# Designing a nanobody against a bacterial stress-response barrel protein

A glycine sits in a helix of the target, and with no side chain to cover it, its backbone lies open to a partner. The target is a bacterial stress-response A/B barrel domain-containing protein, and the binder is a 121-residue nanobody.

Target sequence: MLKHIVMWKLKEFAEGKTKAENALIMKESLERLVGIVPEIISLQVGINEKESDMAYDAVLISTFADAEALARYKVHPEHVKVSDYCKKIRESRTFVDFTE

Starting binder sequence: QVQLQESGGGLVQPGGSLRLSCAASGFKSDIKFMSWVRQAPGEGREWVSTIRVDNGSKYYADSVEGRFTIARDNVKNTLYLLMDSLKSDDTAVYYCARITTSSSGLFRKYWGQGTQVTVSS

This is the structural model for those sequences.
Amino acid sequence: MLKHIVMWKLKEFAEGKTKAENALIMKESLERLVGIVPEIISLQVGINEKESDMAYDAVLISTFADAEALARYKVHPEHVKVSDYCKKIRESRTFVDFTE
Amino acid sequence: QVQLQESGGGLVQPGGSLRLSCAASGFKSDIKFMSWVRQAPGEGREWVSTIRVDNGSKYYADSVEGRFTIARDNVKNTLYLLMDSLKSDDTAVYYCARITTSSSGLFRKYWGQGTQVTVSS
């Protein structure tokens, strides 16, 4: 199975909301995709609890059957809506994909 | 052991209606979402509808909005899909899903066995 792990650093203010507010909206929006995108096997969203110079603000940990399933997730219309919102609120994004 | 079983499928003419049911047993975790998806021959699974358990919010794919209604019965632990104005494009195997969450916030999905819906004249 394929693990898709993404971390975001969020803007302090975006879309008329604070970082803390946007982090919760992003978390809820991503979690809802589990019921919508058939390819998602499991998903967890974490929000950083300890401030540090090196810390990102949020993490997605998700599981897919393979790279083709992940590709279908990325282009799913409902994921695209969430991804578009994430682009507006994020300062940076990084990811790791690996087979476990 | 978690089990989900769909029922209520069948053969119907265009414009007809069906009600699908999904019975669940063996769930010990908090259920956060319940969903319907469908799979036509030779195609991948397509999302149909989702209900959020804690507040009752309902979501529909564009292709079915206005024609299908998702509902649940908490007492019977049963999920329903009321399908109206059926079209040939609605022909598929329909699967229900339950989405659970753990105390750590991990979401997992459980699938039913499927029920066939066939819309033809």

Residues are numbered sequentially along each chain, not by an antibody scheme, and all mutations are in the binder. The structures and outcomes here are computed predictions, plausible but untested by experiment. The baseline is the best design so far.

## Trial 1

Q: In the binder's CDR3, Ile99 rests on target Val34 and Gly35. Binder Lys109 touches target Val34 and hydrogen-bonds to the backbone of Val34, Val37, Pro38 and Ile40. What does I99V/K109F do to affinity?

A: It raises predicted affinity and becomes the baseline. Phe109 covers target Val34, Gly35, Val37 and Pro38, while Val99 only grazes the helix. Binder Phe33 gains target Val34 and Gly35, and binder Arg52 forms a salt bridge with target Glu31. Nonpolar packing may outweigh the lost hydrogen bonds, but neither mutation can be credited alone.

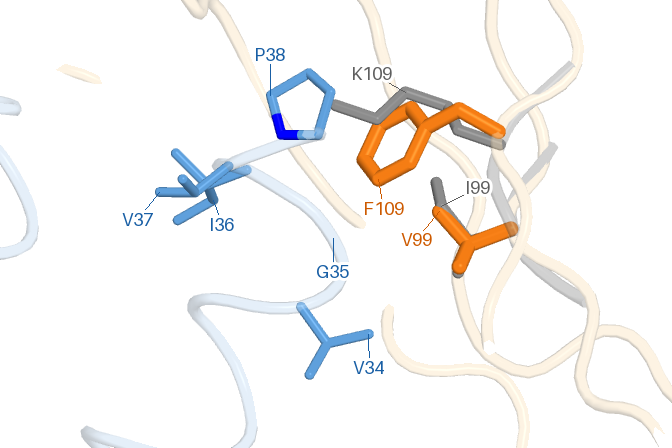
I99V/K109F, with the old binder overlaid on the new pose: old side chains are gray, new ones orange, and target Val34 through Pro38 blue. The close-ups each come from a single predicted structure, whose polar contacts are dashed; some don't hold up in repeat predictions, and the text doesn't count them.

## Trial 2

Q: Binder Phe33, in CDR1, lies against target Arg32, Val34 and Gly35, and CDR3's Leu106 brushes target Ile41 and Ser42. Would you expect F33Y/L106I to help the binder engage?

A: No, it is predicted to hinder engagement severely. Tyr33 keeps only target Arg32, and Ile106 meets target Gln44. The added hydroxyl may keep the ring from settling against the helix.

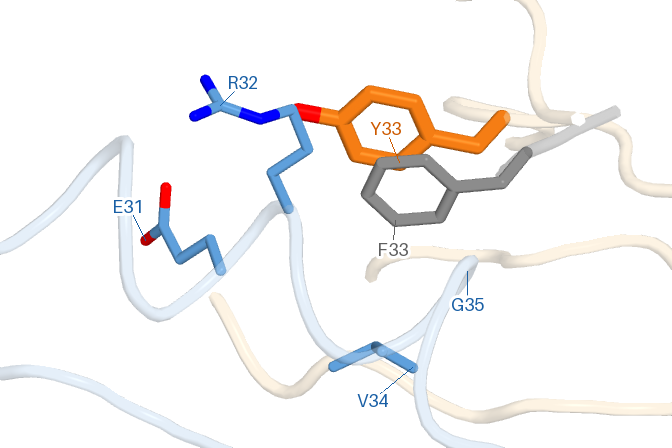
F33Y beside target Glu31, Arg32, Val34 and Gly35.

## Trial 3

Q: Binder Phe33 sits on the target helix. CDR3's Phe107 contacts target Val34 and Ile40 through Leu43, with a backbone hydrogen bond to Ile41. True or false: the F33Y/F107L variant binds less tightly than the baseline.

A: True, it is predicted to bind less tightly. The pose shifts, and Tyr33 again keeps only target Arg32. Leu107 touches target Glu31, Val34 and Leu43, and its backbone bond moves to Leu43. Either mutation could contribute.

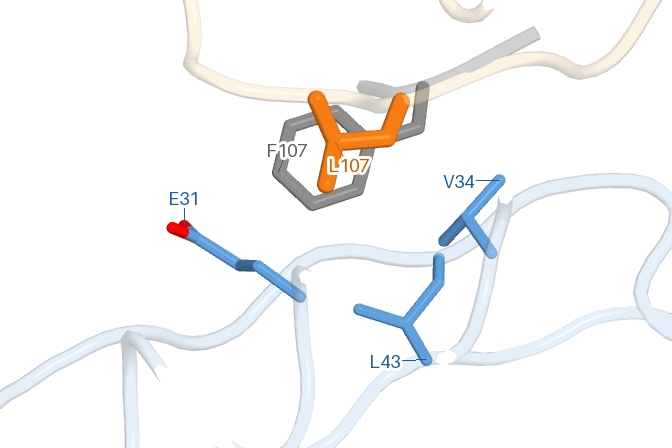
F107L overlaid near target Glu31, Val34 and Leu43.

## Trial 4

Q: Binder Phe33 presents its ring to target Arg32, Val34 and Gly35. Is binding impaired by F33Q?

A: Yes, predicted binding is badly impaired. No reliable pose emerges, so new contacts cannot be read. A flexible, polar amide probably replaces a flat hydrophobic face poorly.

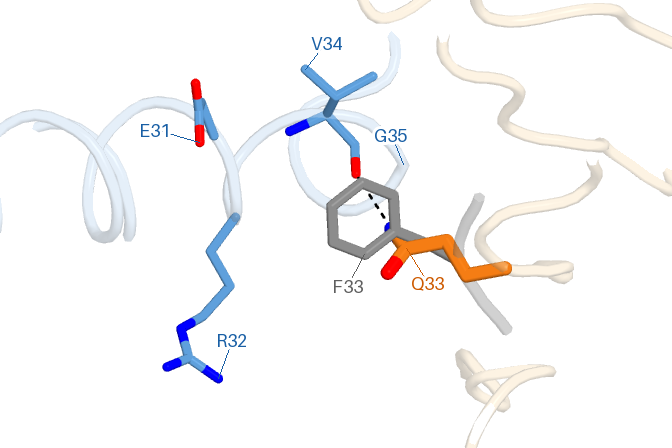
F33Q with target Glu31, Arg32, Val34 and Gly35.

## Trial 5

Q: Binder Phe107 spans target Val34 and the segment around Ile41. Does F107L alone improve binding, or is it a liability?

A: It is a large predicted liability. Leu107 again pairs with target Leu43 and touches Glu31 and Val34, while binder Phe33 and Thr50 lose their packing against target Gly35. Leucine may favor a loop alignment that suits the rest of this interface poorly. The loss exceeds that of F33Y/F107L, a hint that effects do not simply add.

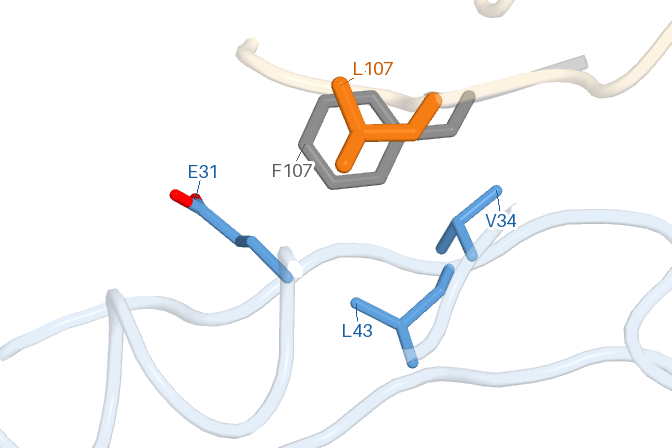
F107L superposed beside target Glu31, Val34 and Leu43.

## Trial 6

Q: Binder Phe33 covers target Arg32, Val34 and Gly35, and binder Val99 skims the last two. Is the F33W/V99L variant a stronger binder than the baseline?

A: No, it is predicted to be far weaker, with no dependable placement on the target. Enlarging two side chains that face the same patch may crowd it.

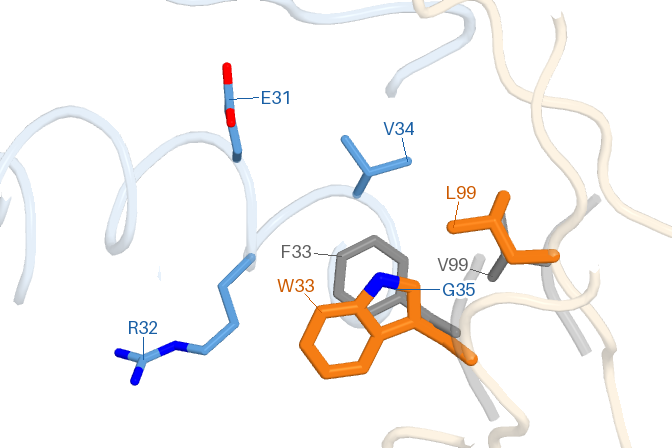
F33W/V99L with target Glu31, Arg32, Val34 and Gly35.

## Trial 7

Q: Binder Phe107 pairs with target Ile41, and binder Phe109 covers target Val34, Gly35, Val37 and Pro38. What does F107L/F109L do to affinity?

A: It lowers predicted affinity. Leu107 bonds to the backbone of target Leu43, while Leu109 bonds to that of Ile41 and packs only against Gly35. Binder Thr50 loses its hydrogen bond to target Gly35. The added backbone pairing apparently cannot repay the lost helix contacts.

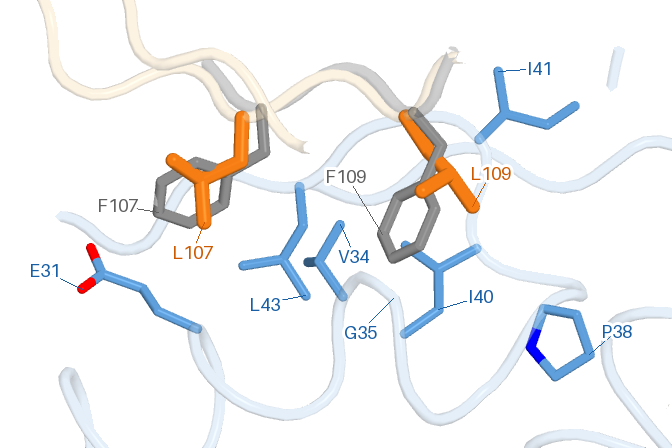
F107L/F109L overlaid near target Val34, Gly35, Ile41 and Leu43.

## Trial 8

Q: Binder Phe107 touches target Val34 and Ile40 through Leu43. Would you expect F107S to help the binder engage?

A: Yes, it is predicted to help, and it joins the baseline. Ser107 gives up the ring's packing but keeps the backbone bond to target Ile41. Binder Phe109 gains target Ile36, though binder Arg52 loses its salt bridge. A small side chain may let the loop settle while the backbone does the work.

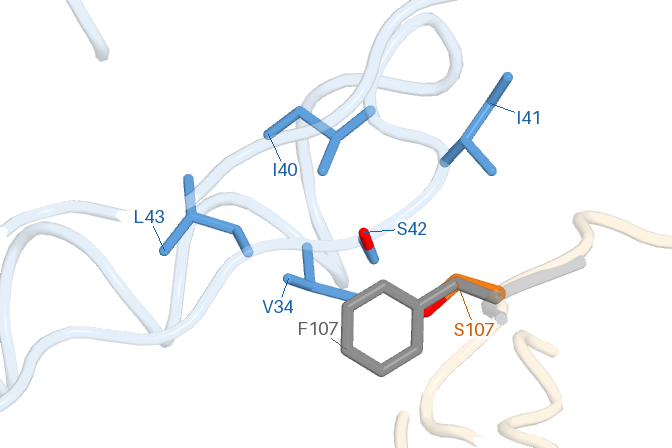
F107S beside target Val34 and Ile40 through Leu43.

## Trial 9

Q: Binder Phe109 now lies across target Gly35 through Pro38. True or false: the F109K variant binds less tightly than the baseline.

A: True, modelled binding is much weaker. Lys109 hydrogen-bonds to the backbone of target Val34, Val37 and Ile40, but binder Phe33 and Thr50 lose packing against target Gly35. In this Ser107 binder, those bonds seem a poor trade for aromatic cover.

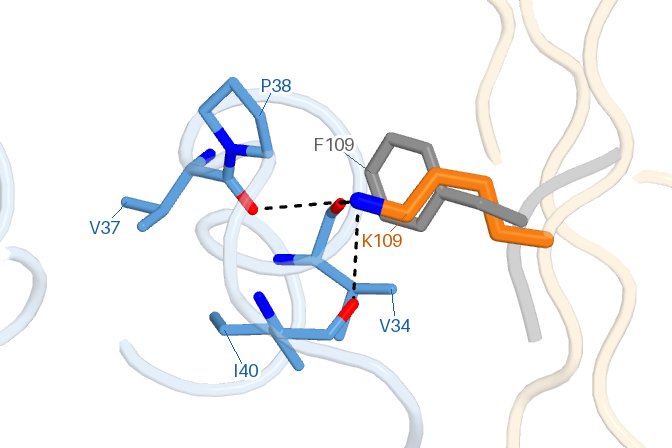
F109K overlaid near target Val34, Val37, Pro38 and Ile40.

## Trial 10

Q: Binder Phe33 still contacts target Arg32, Val34 and Gly35. Is binding impaired by F33Y alone?

A: Yes, it is predicted to be severely impaired, and the pose becomes uncertain. This isolates the cost of one hydroxyl, which may lack room or a polar partner where phenylalanine sits.

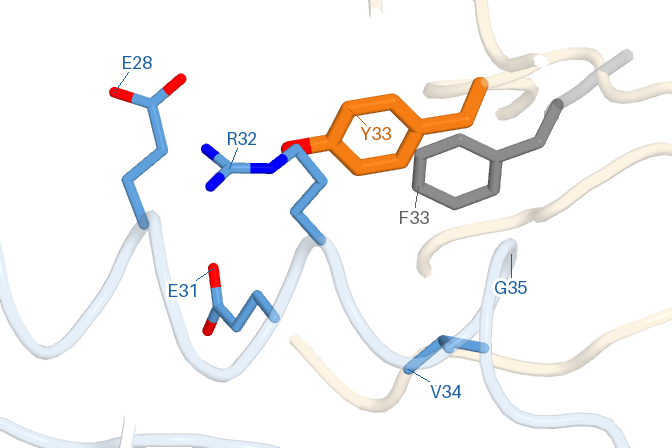
F33Y with target Glu28, Glu31, Arg32, Val34 and Gly35.

## Trial 11

Q: Binder Arg52, in CDR2, now has no lasting target contact, while binder Phe109 covers target Gly35 through Pro38. Does R52K/F109W improve binding, or is it a liability?

A: It improves predicted binding, and both mutations enter the baseline. Trp109 rests on target Gly35, Ile36 and Pro38, whereas Lys52 finds no stable partner. The broader ring may cover this patch better, but the contacts show no clear gain and neither mutation is tested alone.

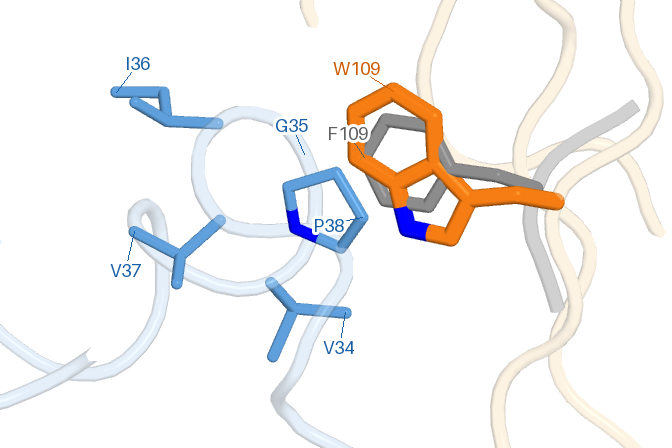
F109W beside target Val34 through Pro38.

## Trial 12

Q: Binder Phe33 touches target Arg32, Val34 and Gly35, and binder Trp109 touches target Gly35, Ile36 and Pro38. Is the F33Y/W109K variant a stronger binder than the baseline?

A: No, it is expected to be far weaker. Tyr33 hydrogen-bonds to target Glu28 and Lys109 to the target backbone, but neither covers Gly35. As before, lost packing probably outweighs the polar gains.

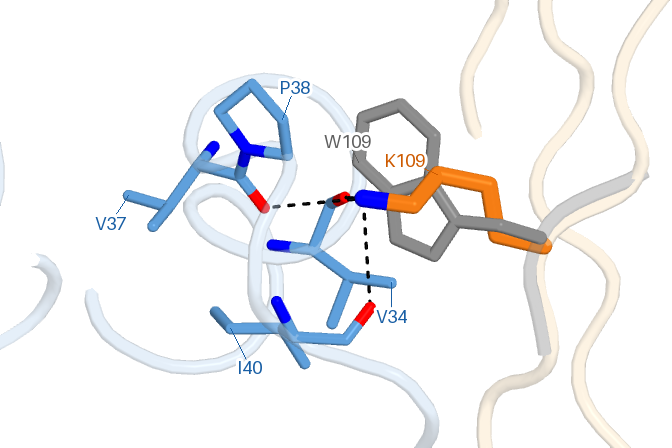
W109K overlaid near target Val34, Val37, Pro38 and Ile40.

## Trial 13

Q: Binder Ser35, in CDR1, hydrogen-bonds to the backbone of target Gly35. What does S35T do to affinity?

A: Nothing meaningful; predicted affinity holds steady, and the baseline keeps serine. Thr35 makes the same bond, so its extra methyl group appears to be tolerated without adding anything.

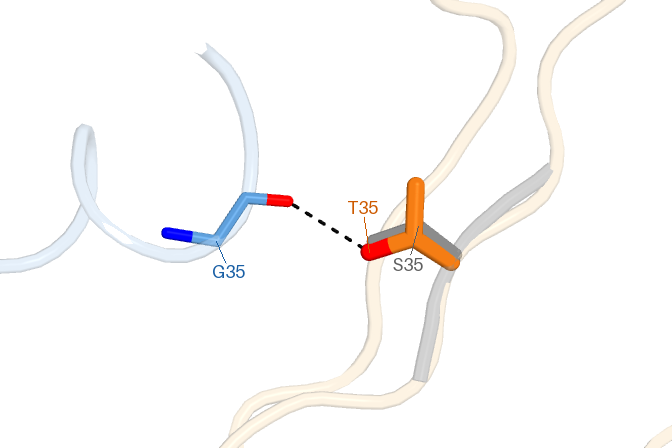
S35T beside target Gly35.

## Trial 14

Q: Binder Phe33 lies on the target helix, and CDR2's Thr50 both touches target Gly35 and bonds to its backbone. Would you expect F33S/T50N to help the binder engage?

A: No, it is predicted to hinder engagement greatly. Asn50 keeps the hydrogen bond and meets target Ile36, but Ser33 hardly reaches the helix. Losing the ring is the likelier cause, and new contacts from binder Lys52 do not compensate.

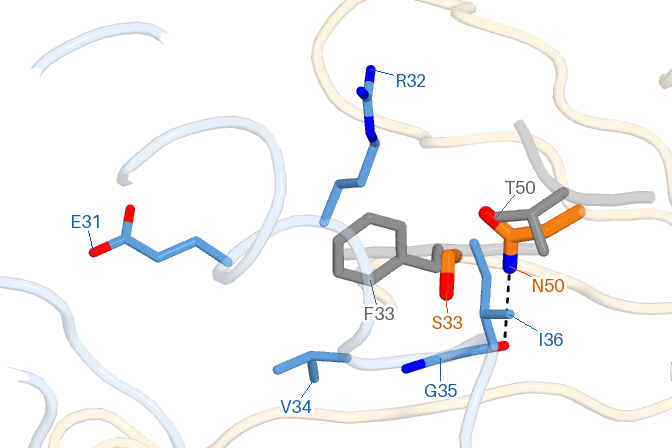
F33S/T50N with target Glu31, Arg32 and Val34 through Ile36.

## Trial 15

Q: Binder Leu106 makes only glancing contact with target Ile41 and Ser42. True or false: the L106F variant binds less tightly than the baseline.

A: False; computed binding is roughly equal, and leucine stays. Phe106 rests against target Met1 and Ile41, but these contacts may be too peripheral to matter.

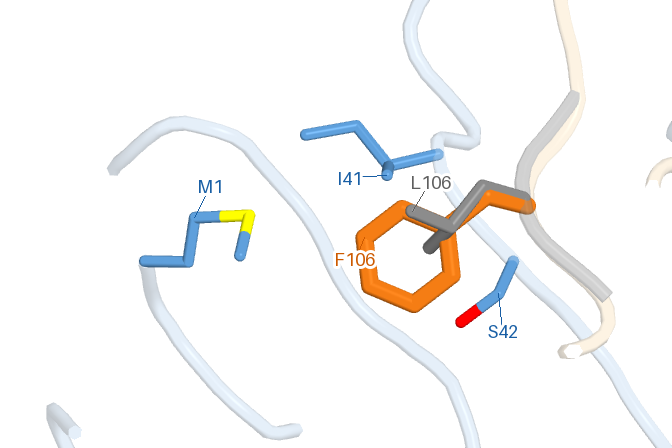
L106F beside target Met1, Ile41 and Ser42.

## Trial 16

Q: Binder Phe33 reaches across target Arg32, Val34 and Gly35. Is binding impaired by F33N?

A: Yes, predicted binding falls sharply. Asn33 touches only target Gly35, and binder Tyr59 loses its hydrogen bond to target Glu28. The short amide seems unable to span the surface that phenylalanine covers.

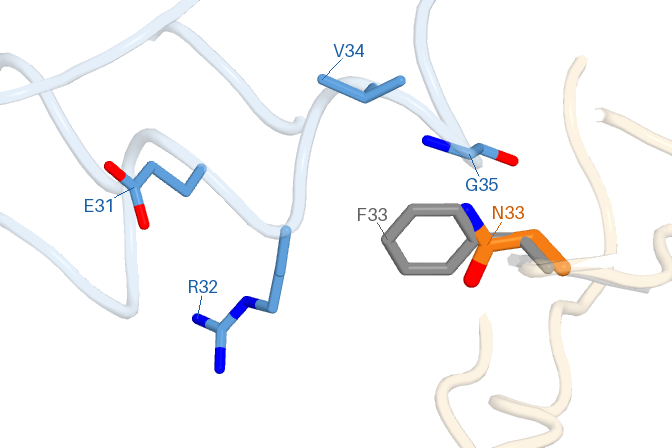
F33N with target Glu31, Arg32, Val34 and Gly35.

## Trial 17

Q: Binder Ser107 pairs with the backbone of target Ile41, and binder Trp109 covers target Gly35, Ile36 and Pro38. Does S107L/W109K improve binding, or is it a liability?

A: Neither; it is predicted to be neutral, and the baseline stands. The pose shifts, with Leu107 touching target Glu31 and Val34 and pairing with Leu43. Lys109 pairs with target Ile41 and hydrogen-bonds to the backbone of Val34, Val37, Pro38 and Ile40. Each residue is very costly when introduced alone into an earlier baseline, so together they may support an alternative arrangement resembling the starting one.

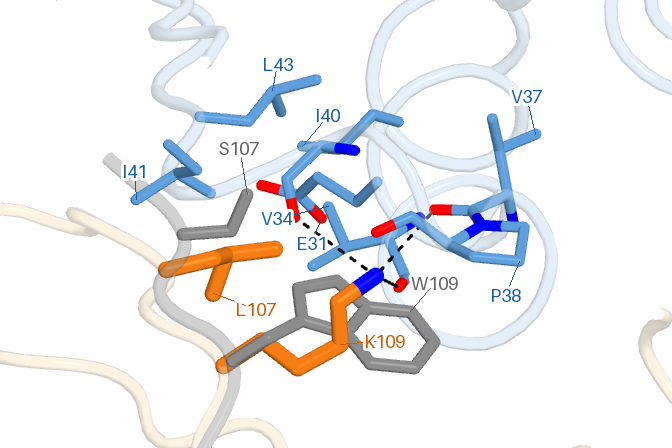
S107L/W109K overlaid near target Glu31, Val34, Pro38, Ile41 and Leu43.

## The final design

The best design comes from trial 11 and carries R52K/I99V/F107S/K109W relative to the start. It is predicted to bind far better than the starting nanobody, with a confidently modelled interface.

Final binder sequence: QVQLQESGGGLVQPGGSLRLSCAASGFKSDIKFMSWVRQAPGEGREWVSTIKVDNGSKYYADSVEGRFTIARDNVKNTLYLLMDSLKSDDTAVYYCARVTTSSSGLSRWYWGQGTQVTVSS

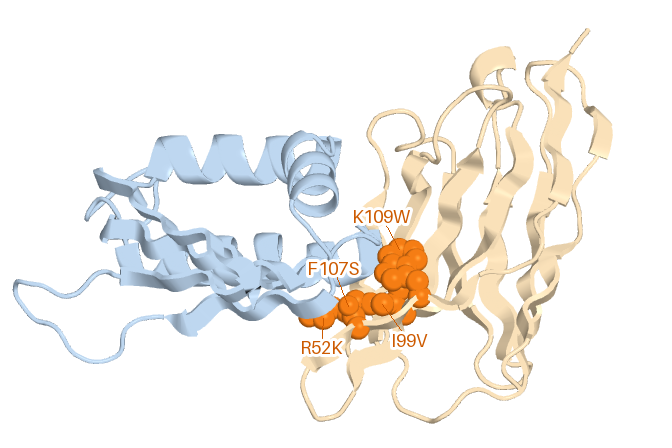
The final complex, with the target pale blue, the binder pale orange and side chains that differ from the start as orange spheres.

## What this target wants

The predictions favor aromatic cover around target Gly35. Binder position 33 wants phenylalanine against target Arg32, Val34 and Gly35. Binder position 109 favors a broad ring over target Gly35, Ile36 and Pro38: phenylalanine serves, and tryptophan does best when accompanied by R52K. With a ring there, binder position 107 favors a small serine whose backbone pairs with target Ile41.

Binder Ser35 and Thr50 add hydrogen bonds to the backbone of target Gly35. Around them, binder Trp47, Tyr59 and Trp111 contact target Ile36, Arg32 and Pro38 respectively, and binder Asp62 forms a salt bridge with target Lys81, though these four binder positions go untested. S35T and L106F appear neutral.

The predictions argue against polar, smaller or bulkier replacements for binder Phe33, even tyrosine. They also disfavor introducing Leu107 or Lys109 into the binder separately, and the two together only match the aromatic arrangement.